The target is an RpiB/LacA/LacB family sugar-phosphate isomerase from the Terrabacteria group.

Target sequence: MKTNIFRLPSEQCMEPEMFHRIGLKVGAKIAEEEFERALIFCGTGMGIHIAASKCPHVHAAVVENVPSALRCITGNNCNIMSMGAHYVAQHTGIAMADAFLEHNLGDGYEERNNFYEFHKLAYDELEAFEYEEFKKNGFEVKKIGEVELGPEPLE

Starting minibinder: SVEETVKAFSEFAKKLEKIADTNPEARAMMTILNILVVLLKKYKDETEKILFDLQSISEEQLGL

A model of the two together, with the target as the first chain:
């Protein structure tokens, strides 16, 4: 574990920090590829999520249940998951973390045609996104490709 | 180290437990620490690839 997890209260191991500064620092560590994934914990999860998302290469989600934690990784390929302790019970928070950490893009959707490719394309287009270029192009989205997502499998 | 972090988190969670019934911020922080203790133990061999971080509240801010 990198030393950044030592944000303990009091004088011993870490000083309290405002949520947005934590979010920016976590976002930078993901953007610089110091870590592959991050889990961030705070009161609501929202402020840290907003702040981390200011960094390039960050794909963050704030989630409150196991299905959304699972989908943020298996569908959106998120590299940061944020949860708020006010909204998530201890047992649920552990299950959410397990879902996020133990899965990859496309897991569980092997029966849905092009699920991985569709979501990977969206991820890659977001990675290639540059606001100044977007603005110069009259706010037209630059496409890297086209993939049609298959229908939900019949039962 | 993970072991030192787990020990520190566990000790702080015990202090927070004393006021958690009447202090919502202490209860939220205790919940976070208890989750992190479990995850740090479970994923200790993955800690070079996984960042765990939290917003903390000092003992002074909680009146401990």
């Amino acid at each position: 574990m990198k030393t950044n997890i030592f944000r303990l209260p009091s004088e011993q191991c870490m000083e309290p920090e405002m949520f947005h500064r934590i979010g920016l620092k976590v976002g930078a560590k993901i953007a610089e590829e110091e870590f592959e994934r991050a889990l961030i914990f705070c009161g609501t999860g929202m402020g840290i999520h907003i702040a981390a998302s200011k960094c390039p290469h960050v794909h963050a989600a704030v989630v409150e249940n196991v299905p959304s934690a699972l989908r943020c990784i298996t569908g959106n390929n998120c590299n940061i998951m944020s949860m708020g302790a006010h909204y998530v019970a201890q047992h649920t928070g552990i299950a959410m973390a397990d879902a996020f950490l133990e899965h990859n893009l496309g897991d569980g959707y092997e029966e849905r045609n092009n699920f991985y490719e569709f979501h990977k394309l969206a991820y890659d287009e977001l990675e290639a996104f540059e606001y100044e270029e977007f603005k110069k192009n009259g706010f037209e989205v630059k496409k890297i490709g086209e993939v049609e997502l298959g229908p939900e499998p019949l039962e | 180290s993970v072991e030192e972090t787990v020990k520190a988190f566990s000790e702080f969670a015990k202090k927070l437990e004393k006021i958690a019934d009447t202090n919502p911020e202490a209860r939220a922080m205790m919940t976070i620490l208890n989750i992190l203790v479990v995850l740090l133990k479970k994923y200790k061999d993955e800690t070079e690839k996984i960042l765990f971080d939290l917003q903390s509240i000092s003992e002074e801010q909680l009146g401990l």

All structures here are models, and every effect on binding is a computed estimate that has not been tested experimentally.

The first step, p.Thr31Gly/p.Phe52Trp, was predicted to diminish binding sharply. Thr31, in the binder's second helix, had rested against the target's Gln90, while Phe52, in the binder's strand, lay among the target's Ile5, Leu39 and Leu101. The variant could not be placed reliably. Glycine may have loosened the helix, or tryptophan may have crowded that hydrophobic site.

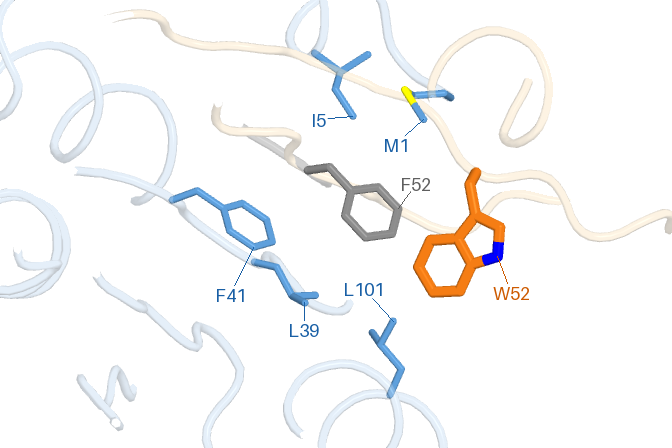
The p.Phe52Trp swap laid onto the earlier pose, with the old side chain gray, the new one orange and target residues, including Ile5, Leu39 and Leu101, blue. Dashes in these pictures mark polar contacts in a single prediction; only those that persist from model to model count as bonds in the text.

Next, p.Leu36Arg/p.Glu60Pro was expected to reduce affinity. Arginine still touched the target's Phe41 from the second helix, as leucine had, and binder loop position 60 made no lasting contact either way. The binder shifted, however, and its Asp53 and Gln55 lost their backbone hydrogen bonds to that phenylalanine. A charge beside this nonpolar patch may have unsettled the strand.

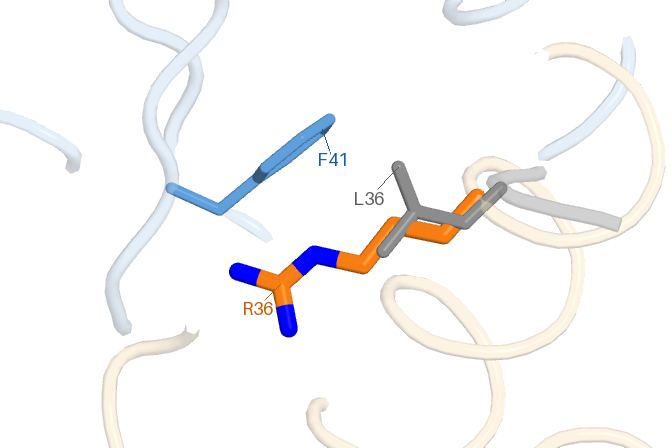
The p.Leu36Arg swap beside the target's Phe41.

With p.Leu39Tyr/p.Ser58His, predicted binding fell steeply. The binder's Leu39 had sat against Ala97 on a target helix, and its loop residue Ser58 had only grazed the target's Pro9 and Pro16. No dependable model of the complex emerged. Tyrosine may be too bulky where two helices meet, though the histidine could have contributed.

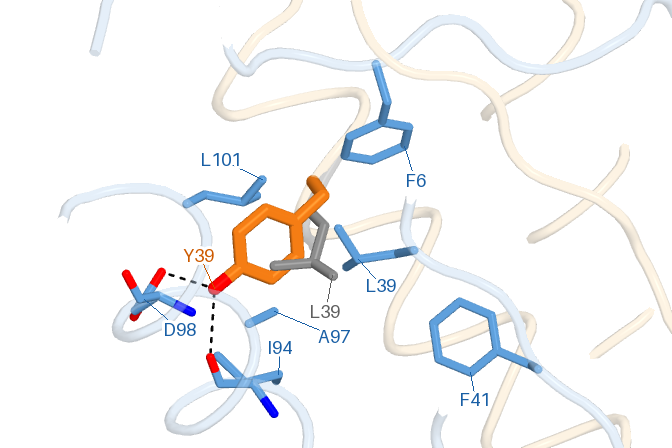
The p.Leu39Tyr swap near the target's Ile94, Ala97 and Leu101.

The pair p.Phe9Tyr/p.Ile32Val left expected affinity about the same and was not kept. In the binder's first helix, Tyr9 only brushed the target's Phe6 and Leu8, where phenylalanine had leaned on Leu8. In the second, the shorter valine kept the target's Phe41 and Ala85 but lost Cys42. The binder moved, and both sites seemed to tolerate these conservative swaps.

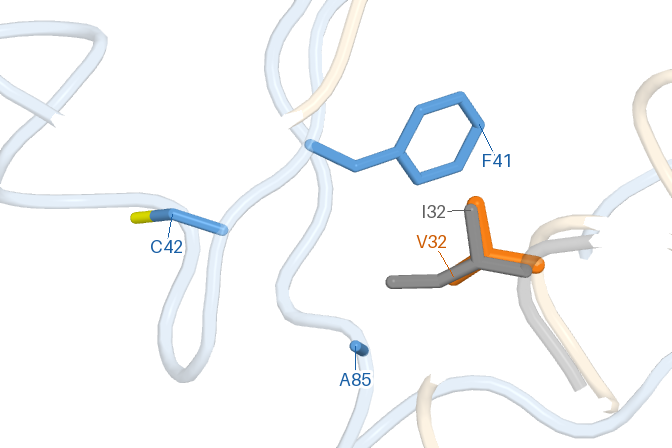
The p.Ile32Val swap with the target's Phe41, Cys42 and Ala85.

A large drop in affinity was expected from p.Tyr43Ile/p.Lys49Tyr. The binder's Tyr43 had hydrogen-bonded to the target's Asp98 and Glu102 while lying against Leu101; isoleucine, which has no hydroxyl, held none of these. In the following binder loop, Tyr49 lost lysine's backbone bonds to the target's Glu36 and Arg37. The binder's Lys42 also gave up its salt bridge to the target's Glu102, so several polar anchors went together.

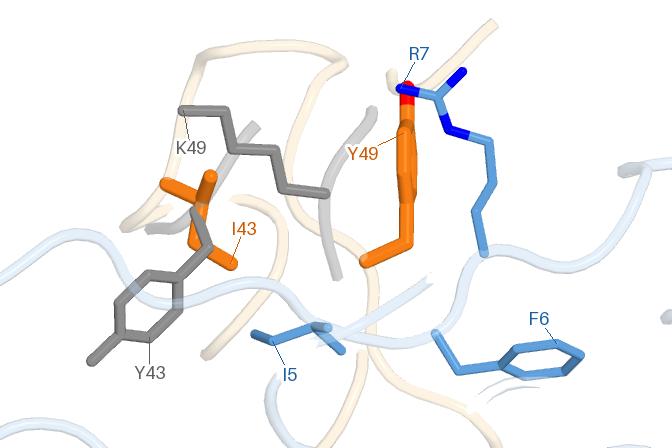
The p.Tyr43Ile/p.Lys49Tyr swaps near the target's Ile5, Phe6 and Arg7, with the old binder laid onto the new pose.

The swaps p.Tyr43Glu/p.Phe52Pro were predicted to diminish binding greatly, and the binder's placement became uncertain. Glutamate would bring a negative charge toward the target's acidic Asp98 and Glu102. Proline would remove the ring that lay against the target's Ile5, Leu39 and Leu101, and its constrained backbone suits a strand poorly. Either could account for the loss.

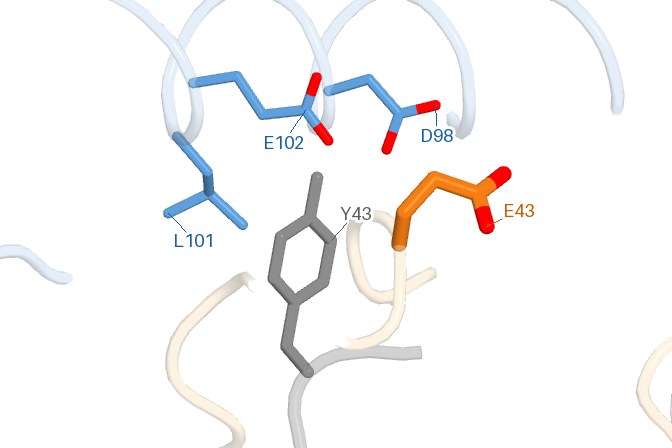
The p.Tyr43Glu swap laid onto the earlier pose, by the target's Asp98, Leu101 and Glu102.

For p.Tyr43Asn/p.Gln55Phe, expected affinity was much lower. The binder shifted, and its Asn43 touched the target's Phe6 in place of the acidic pair, perhaps being too short to do tyrosine's job. Just past the binder's strand, Phe55 kept the backbone bond to the target's Phe41 and the contact with Cys42, but lost Ile22.

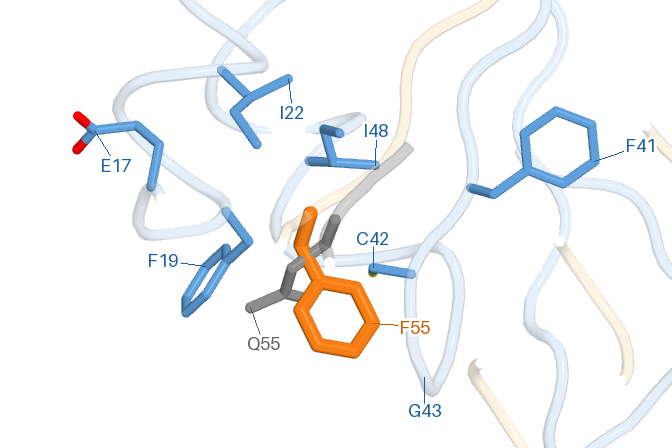
The p.Gln55Phe swap among the target's Ile22, Phe41 and Cys42.

The step p.Val2Ser/p.Ser58Thr was predicted to boost binding and became the best design so far. Position 2, in the binder's first helix, had no stable target contact before or after. In the binder's tail, threonine settled against the target's Pro16, which serine had only skimmed. Its extra methyl group may have helped, but the pose also moved, and neither swap was tested alone.

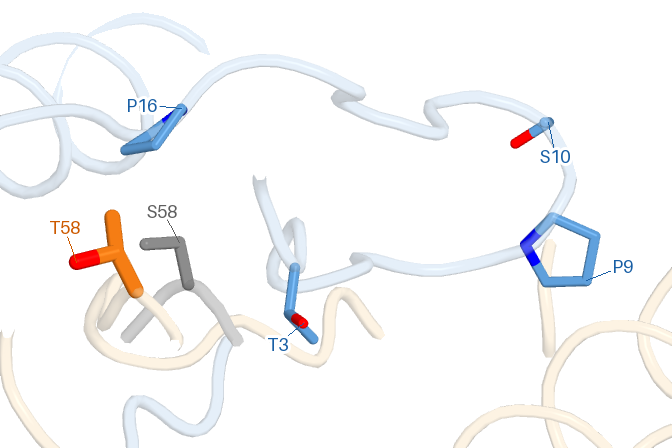
The p.Ser58Thr swap near the target's Pro9 and Pro16.

On that new background, p.Glu48Lys/p.Ile50Glu was expected to reduce affinity. Ile50, in the binder's strand, had rested on the target's Leu101, whereas glutamate ended up near the like-charged Glu36 of the target. The binder's Lys48 lost a faint contact with the target's Glu34 and Phe35. Trading hydrophobic burial for charge repulsion is a plausible cause.

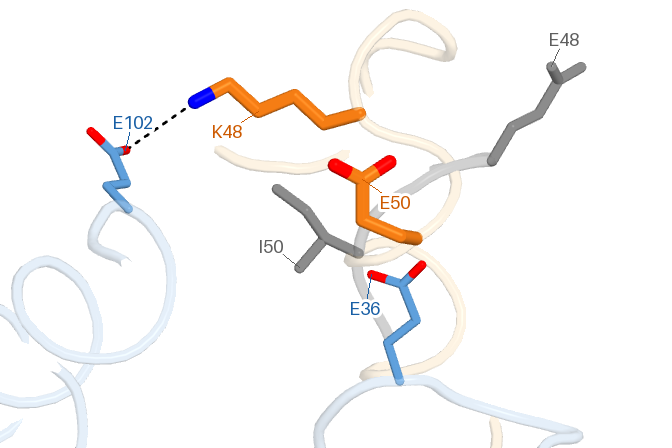
The p.Glu48Lys/p.Ile50Glu swaps with the target's Glu36 and Glu102, the old binder laid onto the new pose.

Then p.Thr47Leu/p.Asp53Gly was expected to enhance affinity, and both swaps were carried forward. The binder's Asp53 had by now been touching the target's Val26 and forming a salt bridge with Arg7. Glycine gave these up but kept the strand's backbone bonds to the target's Leu39 and Phe41, and the binder's Gln55 gained contact with the target's Phe19. Leu47, in a binder loop, only brushed the target. The contacts do not clearly explain the gain, though removing a charge beside the nonpolar Val26 may have helped.

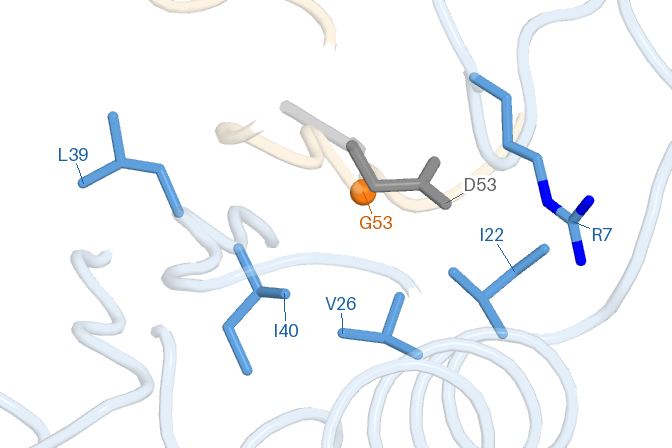
The p.Asp53Gly swap with the target's Arg7, Val26 and Leu39.

The combination p.Leu51Ser/p.Gly53Phe was predicted to diminish binding. Both strand positions kept their backbone bonds. Leucine had nestled among the target's Val26, Lys29, Phe35 and Ala38, of which serine retained only Phe35. The new phenylalanine reached into much of the same patch, but the binder shifted and its Gln55 lost the target's Phe19. Moving the bulk along the strand apparently did not replace the leucine.

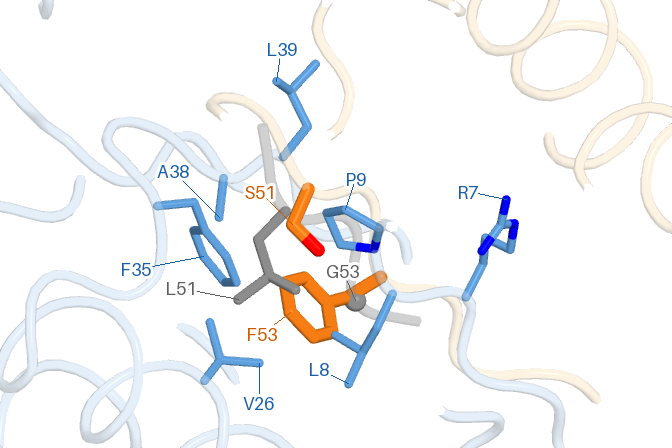
The p.Leu51Ser/p.Gly53Phe swaps near the target's Val26, Phe35 and Ala38.

Affinity was expected to fall a long way with p.Lys49Phe/p.Leu54Gln, which yielded no trustworthy pose. The binder's Lys49 had lain against the target's Glu36 and made backbone bonds at the entry to the strand; its Leu54 had touched the target's Phe6. An aromatic ring may suit that acidic neighbor poorly, and glutamine would weaken a hydrophobic contact.

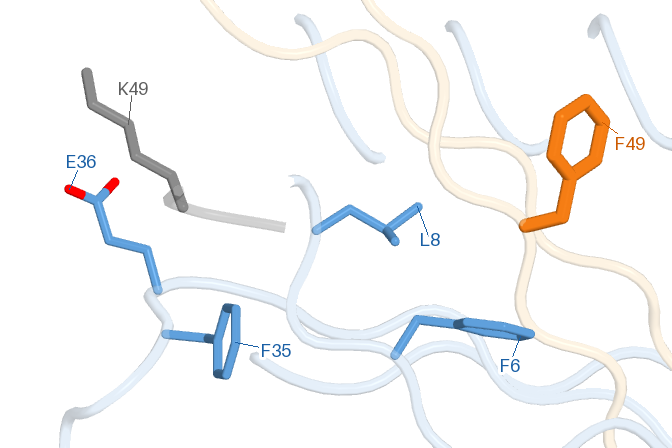
The p.Lys49Phe swap laid onto the earlier pose, near the target's Phe35 and Glu36.

The swaps p.Phe9Met/p.Glu59Met were predicted to diminish binding severely, leaving the binder without a well-defined position. Its Phe9 had leaned on the target's Phe6, while Glu59, in its tail, had scarcely reached the target's Met1. Losing the ring may have mattered, since tyrosine was tolerated at position 9, but such modest contacts hardly explain so large a change.

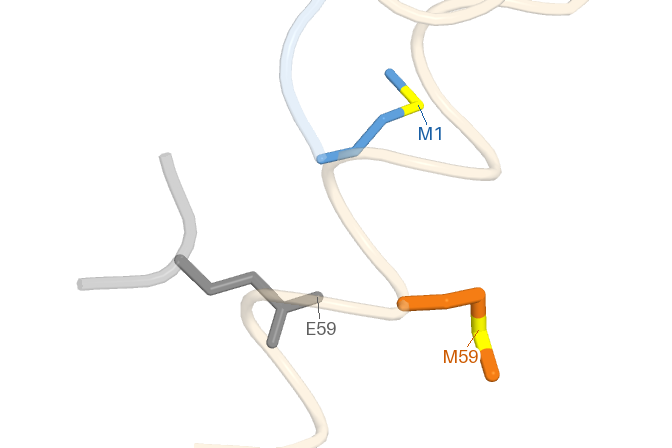
The p.Glu59Met swap laid onto the earlier pose, beside the target's Met1.

With p.Phe9His/p.Gly53Ile, the models pointed to reduced affinity. Histidine kept the contact with the target's Phe6, and isoleucine added contacts with its Ile5, Val26 and Ile40. Yet the pose moved, parting the binder's Leu36 from the target's Phe41 and its Gln55 from the target's Phe19. As with phenylalanine, a large side chain at position 53 may have cost more elsewhere than it gained locally.

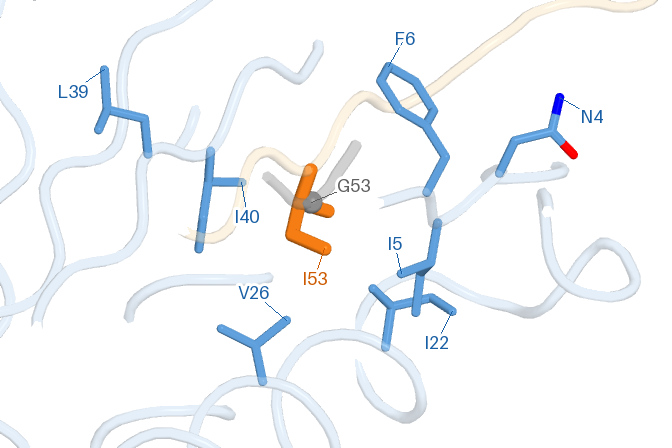
The p.Gly53Ile swap among the target's Ile5, Val26 and Ile40.

Next came p.Leu33Glu/p.Phe52Ile, predicted to diminish binding heavily. The complex could not be modeled with confidence. The binder's Leu33 had no regular target contact, so glutamate may have disturbed the binder's own fold. Its Phe52 had lain against the target's Leu39, and isoleucine, although hydrophobic, may lack the shape needed there.

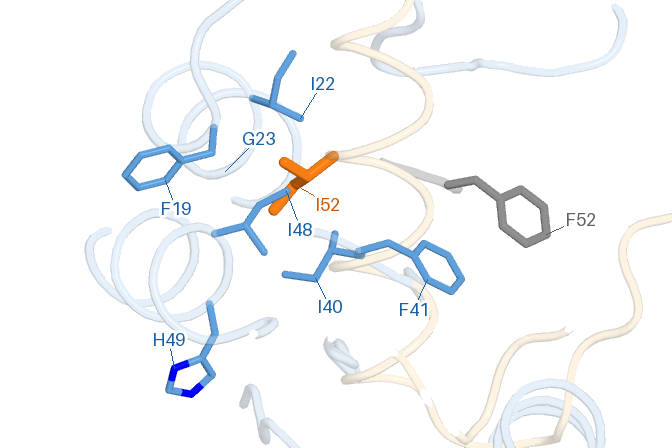
The p.Phe52Ile swap laid onto the earlier pose, with the target's Phe19, Ile22 and Phe41.

No real change in affinity was expected from p.Ser56Gly/p.Thr58Ser, and the best design so far stood. In the binder's tail, Gly56 traded serine's hydrogen bond to the target's Asn4 for a backbone bond to Glu17. The restored Ser58 touched the target's Pro16, which threonine had by then stopped holding. These tail contacts appeared interchangeable.

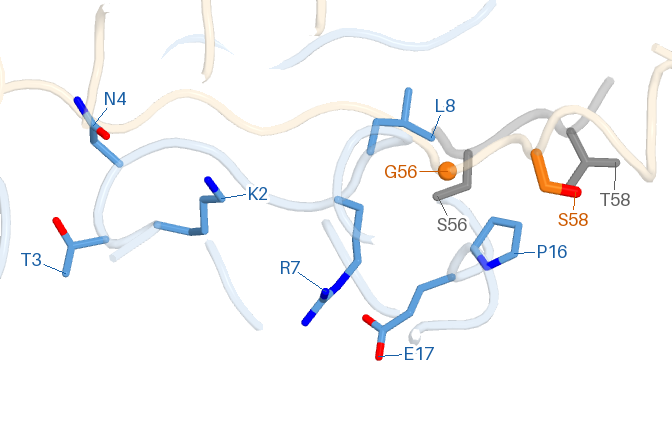
The p.Ser56Gly/p.Thr58Ser swaps near the target's Asn4, Pro16 and Glu17.

The pair p.Leu54Phe/p.Glu59Lys was predicted to boost binding and became the best design so far. At the end of the binder's strand, phenylalanine lay against the target's Phe41, where leucine had been touching Phe6. The binder's Lys59 only grazed the target's Cys13. The meeting of aromatic rings is the likelier source of the gain, although the charge reversal may have played a part.

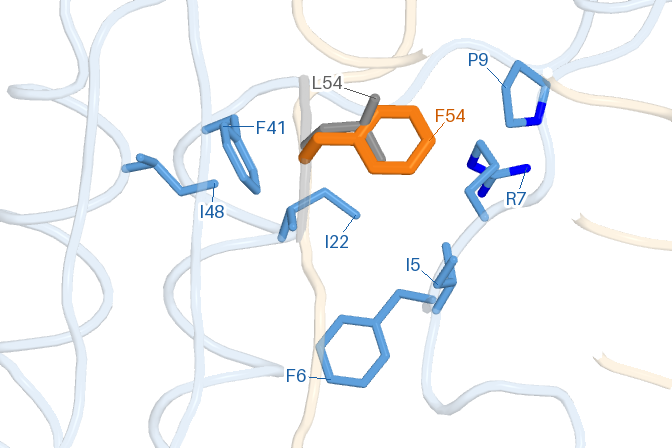
The p.Leu54Phe swap with the target's Phe6 and Phe41.

Starting from there, p.Leu51Tyr/p.Ser56Arg was expected to reduce affinity. Tyrosine kept the strand's backbone bonds and the patch around the target's Val26, but exchanged the target's Asn4 and Phe6 for Ile5. Arginine lost serine's hydrogen bond to the target's Arg7, lying against it instead and bonding to the backbone of the target's Glu15. A poorer fit or neighboring positive charges could be responsible; the contacts do not settle it.

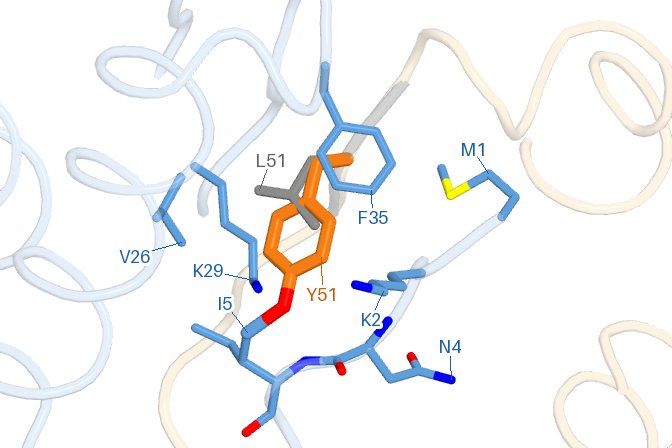
The p.Leu51Tyr swap among the target's Ile5, Val26, Lys29 and Phe35.

For p.Tyr43Arg/p.Gln55Leu, a large loss of binding was predicted, and no convincing pose was found. Arginine might seem a match for the target's Asp98 and Glu102, but it cannot reproduce tyrosine's flat ring against Leu101. Leucine replaced a binder glutamine that had touched the target's Phe19 and Cys42, so the loss cannot be assigned to either swap.

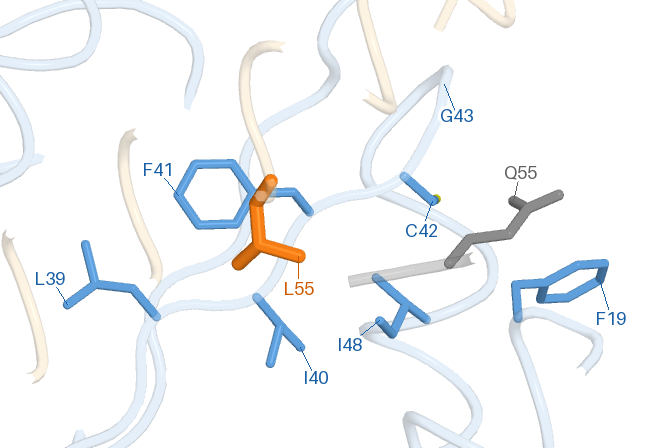
The p.Gln55Leu swap laid onto the earlier pose, near the target's Phe19, Phe41 and Cys42.

The best design overall carried p.Val2Ser/p.Thr47Leu/p.Asp53Gly/p.Leu54Phe/p.Ser58Thr/p.Glu59Lys. Its interface was modeled with confidence, and it was predicted to bind far better than the starting design.

Final sequence: SSEETVKAFSEFAKKLEKIADTNPEARAMMTILNILVVLLKKYKDELEKILFGFQSITKEQLGL

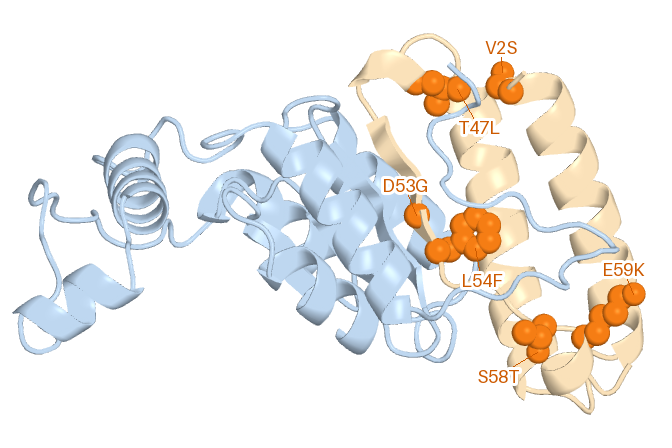
The whole final complex, with the target pale blue, the binder pale orange and side chains that differ from the start as orange spheres.

Because swaps always came in pairs, preferences at single positions remain inferences. The predictions favor a binder that runs its backbone alongside the target's strand, with positions 49, 51, 53 and 55 hydrogen-bonding to the stretch from Glu36 to Phe41. The favored side chains are hydrophobic and closely sized: Ile50 against the target's Leu101, Leu51 by its Val26 and Phe35, Phe52 against its Ile5 and Leu39, and Phe54 against its Phe41. Glycine fared best at binder position 53.

On the binder's second helix, the models favor aliphatic residues at 32, 35, 36, 38 and 39, covering the target's Phe41, Ala85, Ile94 and Ala97. Next to them, the binder's Lys42 and Tyr43 meet the target's acidic Asp98 and Glu102, with a positive charge and a hydroxyl-bearing ring. The first helix adds Phe9 and Phe12 against the target's N-terminal loop, while the tail seems more forgiving.

The predictions argue against replacing the binder's Tyr43 or Phe52, since every variant that did so suffered a large expected loss. They also disfavor charges at the hydrophobic positions 36 and 50, aromatic rings at 39 and 49, bulk at 53, and side chains much smaller or larger than leucine at 51.